# Substitutions in a minibinder against a CENP-V/GFA domain protein

A tryptophan on a beta strand is the most distinctive residue of this site on a bacterial CENP-V/GFA domain-containing protein. Small nonpolar side chains lie on the strands around it, while nearby loops supply aromatic and charged groups. The binder is a miniprotein of 73 residues with three helices.

Target sequence: MASGGCLCGRVTYETEAPLRDVVFCHCEQCRRQTGLYYAATAAPWDSLKITGQDDLRWYAASGFAHRGFCGTCGSALFWKPNDHPHVAILAGSLDETTTLKASCHIFTEQRPGYYGIEDGLPQFQRDHPGLPVDAG

Starting binder sequence: GGKTIRAEDLSPEERAQIERLLEELASIFMFFSMSGPSEEEMRKLFLNMFDKAHPGFDREYVNRYVDRERARG

The two are predicted to dock like this:
């Protein structure tokens, strides 16, 4: 059982599903939303019991995903890909965090210059294949 | 229904836009890759999500993209 919520307590959630190890995303959207990077755990979407749905707001961050936050206090809570069965949960919103482990960093090529990564975890620059495949 | 949009018929600008959409979607799937459904189920979801965002686009091109992403991981 894990639980969490926003700063003001109007939006809360709980899940009995195990949480995935934390992934740190350094992309620009994550930086704009948090000021740093998004420390995301994850769980099946249908495992979350959310209270305070009227205060939960969703921003369509792209054509593929929405970012969930409290409409009263502004706390970021979720990153939910459309139709995908899983949701990312901002780990800082959890009530108990001492058992969570970090696994890796992604999109480190977009990391700003005001912080470094010194934890020794695997880093992925988002080494896109780099080449569109021509259909012929 | 609409006609299939073939990747070979795209302008350079359209191709760049398609590639950015594919990159974003692949990042979503990479983010959740350590848990979830079978490889076949994930491929179906990827294709369906992309088709929702860009209806009628060349499914063979998207399938080849998914193959390349799987080979990287």
């Amino acid at each position: 059982m894990a639980s969490g919520g926003c700063l003001c307590g109007r939006v809360t959630y709980e899940t009995e599903a195990p949480l995935r190890d934390v992934v740190f995303c350094h992309c620009e959207q994550c930086r704009r939303q948090t000021g740093l990077y998004y420390a995301a755990t994850a769980a099946p979407w249908d495992s979350l019991k959310i209270t305070g749905q009227d205060d939960l707001r969703w921003y369509a961050a792209s054509g593929f995903a929405h970012r969930g936050f409290c409409g009263t206090c502004g706390s970021a809570l979720f990153w939910k890909p459309n139709d995908h069965p899983h949701v990312a949960i901002l780990a800082g919103s959890l009530d108990e965090t001492t058992t969570l482990k970090a696994s890796c960093h992604i999109f480190t090529e977009q990391r700003p210059g005001y912080y470094g990564i010194e934890d020794g975890l695997p880093q992925f620059q988002r080494d896109h294949p780099g080449l569109p495949v021509d259909a012929g | 229904g609409g006609k299939t949009i073939r990747a070979e018929d795209l302008s350079p600008e359209e191709r760049a836009q398609i590639e950015r959409l594919l990159e974003e979607l692949a990042s979503i799937f990479m983010f959740f890759s350590m848990s979830g459904p079978s490889e076949e189920e994930m491929r179906k979801l990827f294709l369906n999500m992309f088709d929702k965002a860009h209806p009628g686009f060349d499914r063979e091109y998207v399938n080849r993209y998914v193959d390349r992403e799987r080979a990287r991981g």

All structures here are computed predictions, and each outcome is calculated from the modelled interface rather than measured.

In the starting model, binder helix 1 lays I28, F31 and F32 against that tryptophan, target W79. Binder L21, E24 and L25 gather around target F64, and on helix 2, binder K52 forms a salt bridge with target D83. Each design is built on and compared with the template, meaning the best design so far.

## Design 1: F31->N and S35->Y

With F31->N and S35->Y, the design is predicted to bind worse. In the template, binder F31 rests against target R20, V23, A40, W79 and A88, whereas binder S35 only grazes target H86. A small, polar asparagine probably suits that largely nonpolar pocket poorly. However, the variant cannot be placed reliably on the target, and the tyrosine may share the blame.

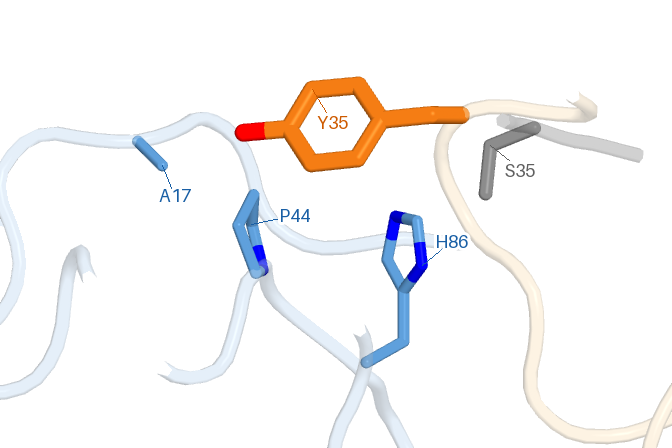
S35->Y near target A17, P44 and H86, with the variant laid onto the template's pose, the old side chain in gray, the new one in orange and target residues in blue. Here and below, any dashes link polar atoms that lie close in one sampled model; only those that persist from model to model count as bonds in the text.

## Design 2: F32->H and M49->W

Pairing F32->H with M49->W makes predicted binding worse. Binder F32 ordinarily nestles among target A42, W79, P81, H84, H86, V87 and A88, and binder M49, on helix 2, skims target F64 and the stretch from P81 to H84. Histidine may be too polar for the first site, or tryptophan too bulky for the second. There is no dependable model to separate these explanations.

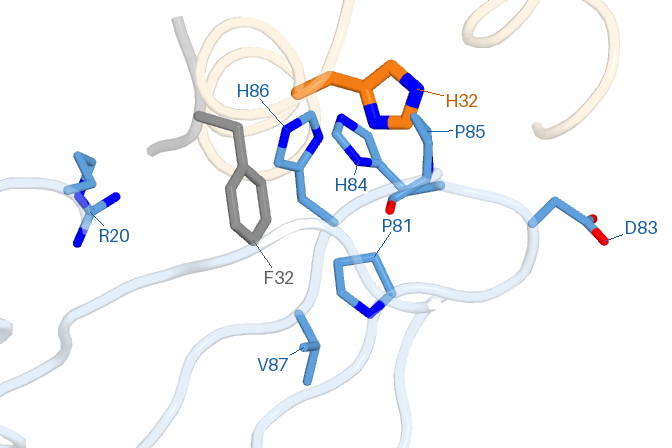
F32->H, overlaid on the template's pose, with target R20, P81, D83, H84, P85, H86 and V87.

## Design 3: F31->A and R72->K

The design carrying F31->A and R72->K is predicted to bind worse. Alanine removes the ring from binder position 31, presumably leaving its pocket unfilled. On helix 3, binder R72 touches target H128 and lies near the similarly charged target R126, and lysine keeps that positive charge. The new contacts are unknown because the binder's placement is uncertain.

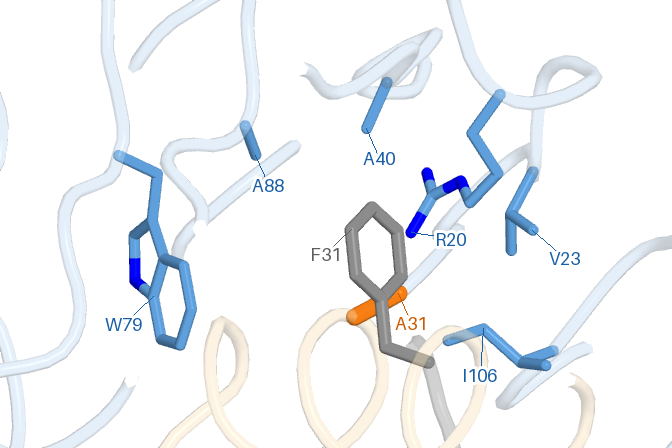
F31->A among target R20, V23, A40, W79, A88 and I106.

## Design 4: L25->A and F31->L

Together, L25->A and F31->L give worse predicted binding. Both shrink nonpolar side chains on helix 1, one facing target F64 and the other facing the pocket beside target W79. Less buried surface is a plausible cause, but with two substitutions and no trustworthy pose, leucine at position 31 cannot be judged alone. The starting design remains the template.

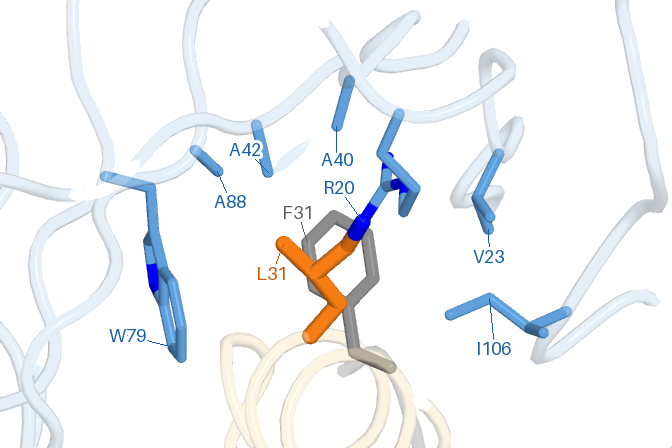
F31->L with target R20, V23, A40, A42, W79, A88 and I106.

## Design 5: M30->S and A53->V

With M30->S and A53->V, the binder is predicted to bind far better. Binder M30, on helix 1, has no consistent partner, whereas serine hydrogen-bonds to the backbone of target H128. On helix 2, valine keeps the alanine's contact with target F64 and also reaches target G63. The pose shifts, and binder S27 now meets target D127.

Either the hydrogen bond or the fuller packing could explain the gain, and this design alone cannot tell them apart. Both substitutions enter the template.

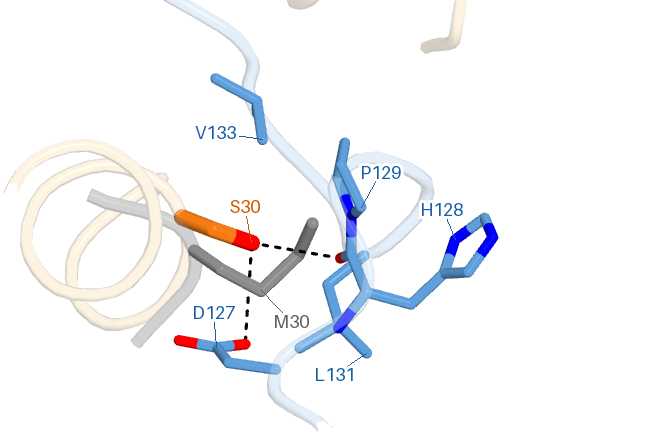
M30->S beside target D127, H128, P129, L131 and V133.

## Design 6: P37->M

P37->M leaves predicted binding about the same. The proline, in the binder loop after helix 1, makes no lasting contact. Methionine leans on target P85 and forms a backbone-to-backbone hydrogen bond with target D134, while binder S35 settles against target H86. These added contacts bring no clear benefit, so the template keeps its proline.

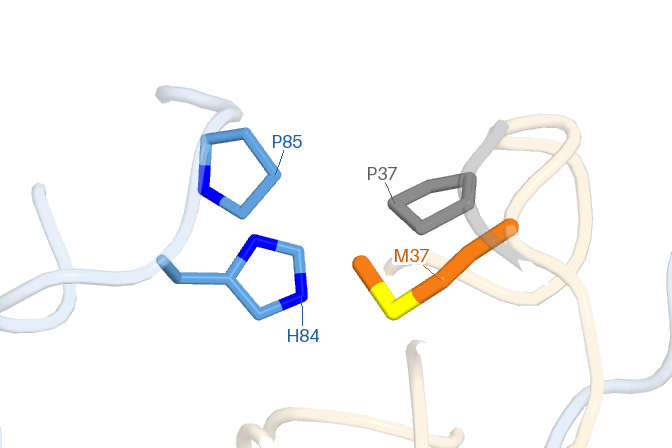
P37->M near target H84 and P85.

## Design 7: E23->F and F31->W

The combination of E23->F and F31->W is predicted to bind far worse. In the template, binder E23 on helix 1 forms a salt bridge with target R126, which phenylalanine cannot do. The pocket around binder F31, now including target I106, may also be too tight for tryptophan's double ring. Both explanations are tentative, since no reliable complex emerges.

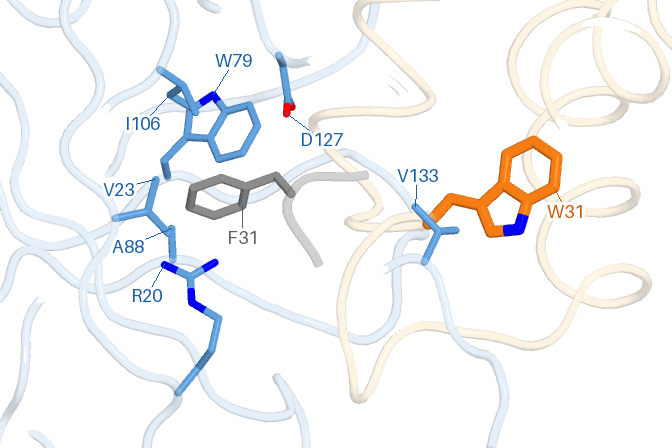
F31->W, overlaid on the template's pose, with target R20, V23, W79, A88, I106, D127 and V133.

## Design 8: F31->E and M34->G

Predicted binding is far worse with F31->E and M34->G. Both original binder side chains lie against target R20. Glutamate might seem a good partner for that arginine, but at position 31 it would probably bury a charge among nonpolar groups. Glycine removes the side chain at position 34 and tends to destabilize helices. The variant's pose is too uncertain to check either idea.

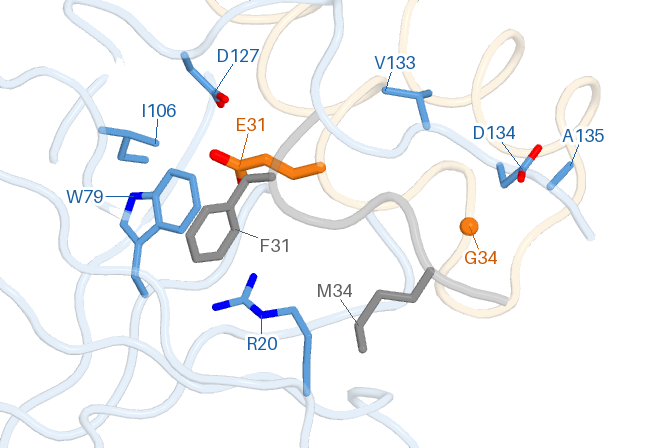
F31->E and M34->G, overlaid on the template's pose, with target R20, W79, I106, D127, V133, D134 and A135.

## Design 9: L21->D and P37->M

The design with L21->D and P37->M is predicted to bind better. Aspartate on helix 1 still touches target F64, as leucine does, and binder M37 brushes target V133 and D134 where proline has no steady partner. Elsewhere, binder F50 gains contact with target F64, and binder R72 leaves target P129.

Since P37->M alone makes little difference, the aspartate probably matters, by itself or together with the methionine, although its own contact does not show why. Both substitutions are carried forward.

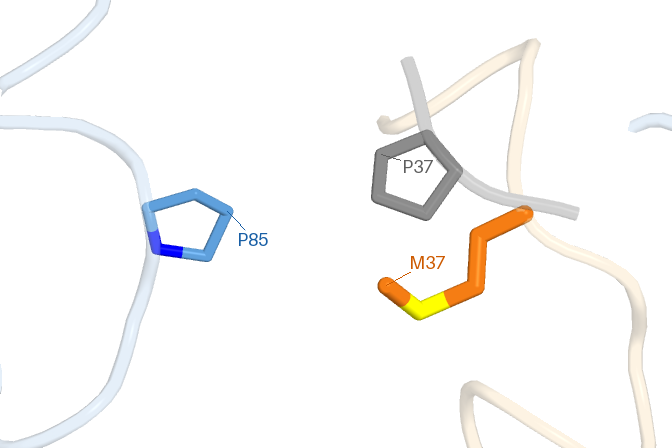
P37->M beside target P85.

## Design 10: M37->R

M37->R makes predicted binding far worse. Arginine loses the loop's light contacts with target V133 and D134 and finds no stable replacement. The binder also shifts: its E24 trades target F64 for a hydrogen bond to target W79, its S27 moves from target D127 to W79, and its F29 loses target H84. The penalty may therefore reflect the repositioning of helix 1 more than any local loss. The template retains M37.

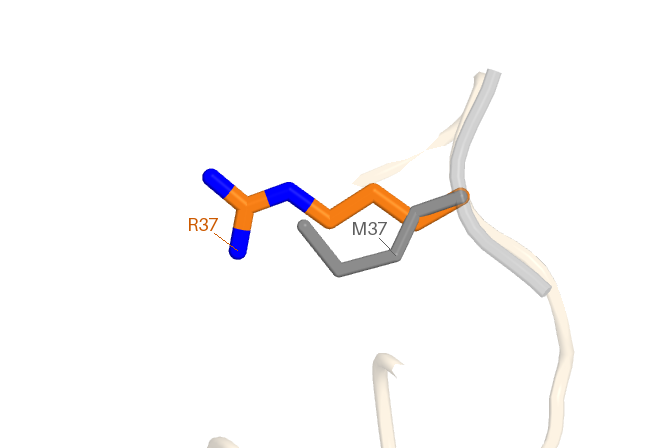
M37->R, with the old binder laid onto the new pose and no target residue close enough to be drawn.

## Design 11: S30->M

After S30->M, the design is predicted to bind about as well as the template. In this background, either side chain at binder position 30 rests on target D127, and the variant adds contact between binder M34 and target R20. Because this reverses half of design 5 at little cost, it suggests that A53->V supplies much of that gain, though the template has changed in between. S30 stays.

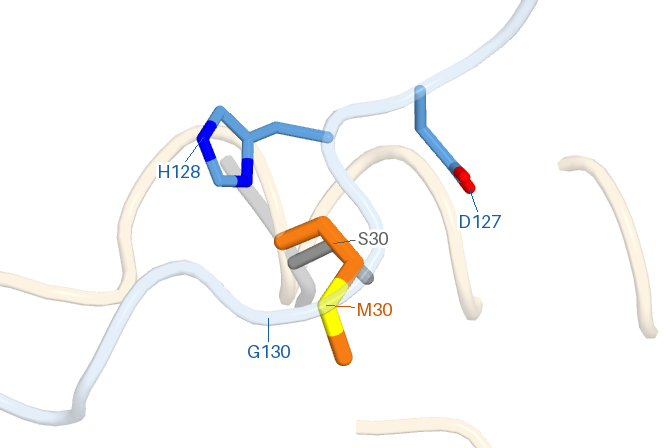
S30->M with target D127, H128 and G130.

## Design 12: F31->N

On its own, F31->N yields a design predicted to bind far worse. Asparagine preserves the backbone hydrogen bond to target R20 but loses the ring's packing against target R20, V23, A40, W79, A88 and I106. Binder S30 also slips from target D127 to H128. This single substitution is the clearest evidence for the importance of F31, most likely because its ring fills the nonpolar pocket.

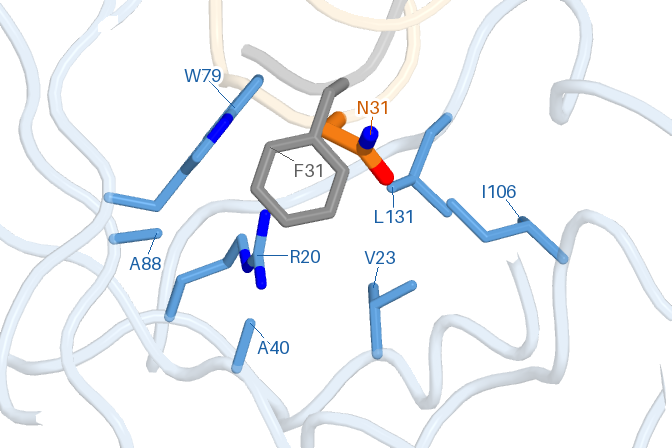
F31->N among target R20, V23, A40, W79, A88, I106 and L131.

## Design 13: E24->D and L25->M

With E24->D and L25->M, predicted binding is far worse. Both helix 1 positions still touch target F64, but aspartate, one carbon shorter than glutamate, no longer hydrogen-bonds to target S62. Binder V53 also loses target G63. Reach and shape seem to matter here even when chemistry is conserved, although neither substitution is tested alone.

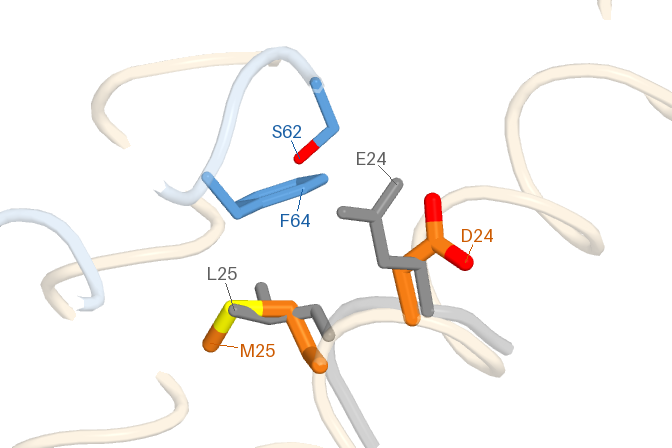
E24->D and L25->M beside target S62 and F64.

## Design 14: I28->A and F31->A

A binder bearing I28->A and F31->A is predicted to bind far worse. In the template, binder I28 spans target F64, W79 and P81, one helical turn from binder F31. Two alanines would probably strip away much of the surface covering target W79. The variant has no reliable placement, and the cost of losing I28 cannot be separated from that of losing F31.

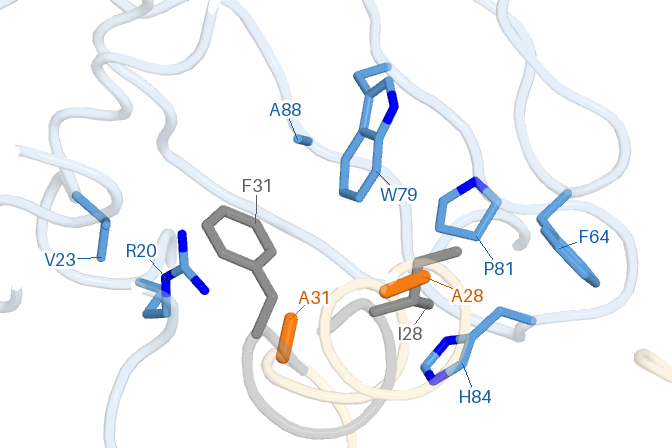
I28->A and F31->A, overlaid on the template's pose, with target R20, V23, F64, W79, P81, H84 and A88.

## Design 15: S35->F and G73->Q

S35->F with G73->Q gives better predicted binding. Binder S35, late in helix 1, only skims target D134, whereas phenylalanine lies against target R20, A42, A43 and H86. Neighbouring binder M34 gains contact with target R20 too. At the binder's C terminus, glycine's faint contacts with target P129 and G130 give way to similarly faint ones with G130, L131 and V133.

The ring plausibly extends the buried surface, but a contribution from glutamine cannot be excluded. Both join the template.

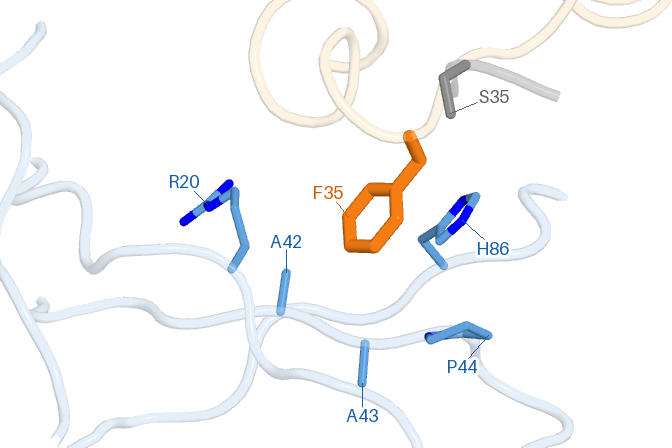
S35->F, with the old binder laid onto the new pose, near target R20, A42, A43, P44 and H86.

## Design 16: M34->E

With M34->E, the design is predicted to bind better. Glutamate on helix 1 rests against target R20, as methionine does, and binder I28 gains contact with target H84. A negative charge beside the arginine may be favorable, although the model shows no salt bridge. The substitution is kept.

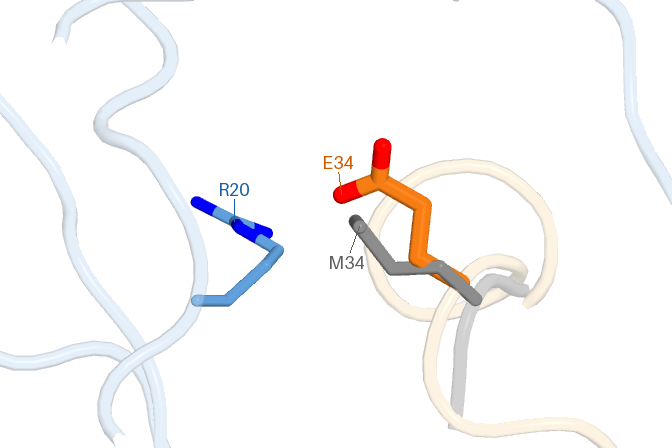
M34->E beside target R20.

## The resulting design

Design 16 is the best overall and is predicted to bind far better than the start, with a confidently modelled interface. It carries L21->D, M30->S, M34->E, S35->F, P37->M, A53->V and G73->Q.

Final binder sequence: GGKTIRAEDLSPEERAQIERDLEELASIFSFFSEFGMSEEEMRKLFLNMFDKVHPGFDREYVNRYVDRERARQ

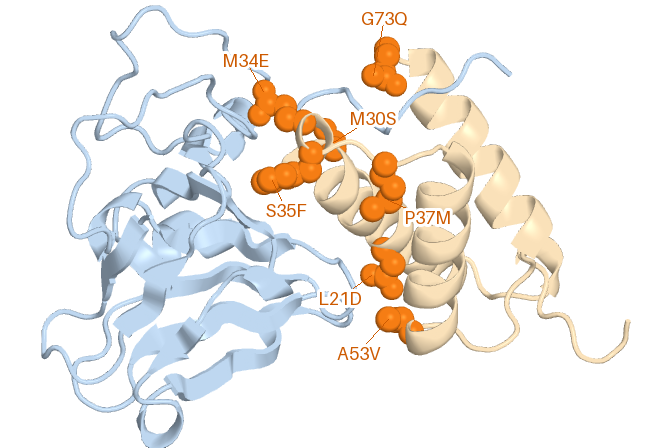
The whole final complex, with the target in pale blue, the binder in pale orange and side chains that differ from the start as orange spheres.

## What this target wants from a binder

The predictions favor a helix that presents a nonpolar face to target W79 and its neighbours, built from binder I28, F31 and F32. The evidence is firmest for phenylalanine at position 31, as every design with a smaller, larger, polar or charged replacement fares worse, though most carry a second substitution. Another phenylalanine at binder position 35 appears to extend this face, and glutamate is favored over methionine at position 34, beside target R20.

Around target S62, G63 and F64, the favored designs have valine at binder position 53, leucine at 25, aspartate at 21 and a glutamate at 24 that can reach the serine. They also keep salt bridges from binder E23 to target R126 and from binder K52 to target D83. Binder position 30 accepts either serine or methionine. The predictions argue against thinning the nonpolar face, placing arginine at binder position 37, or assuming that conservative substitutions near target F64 are harmless.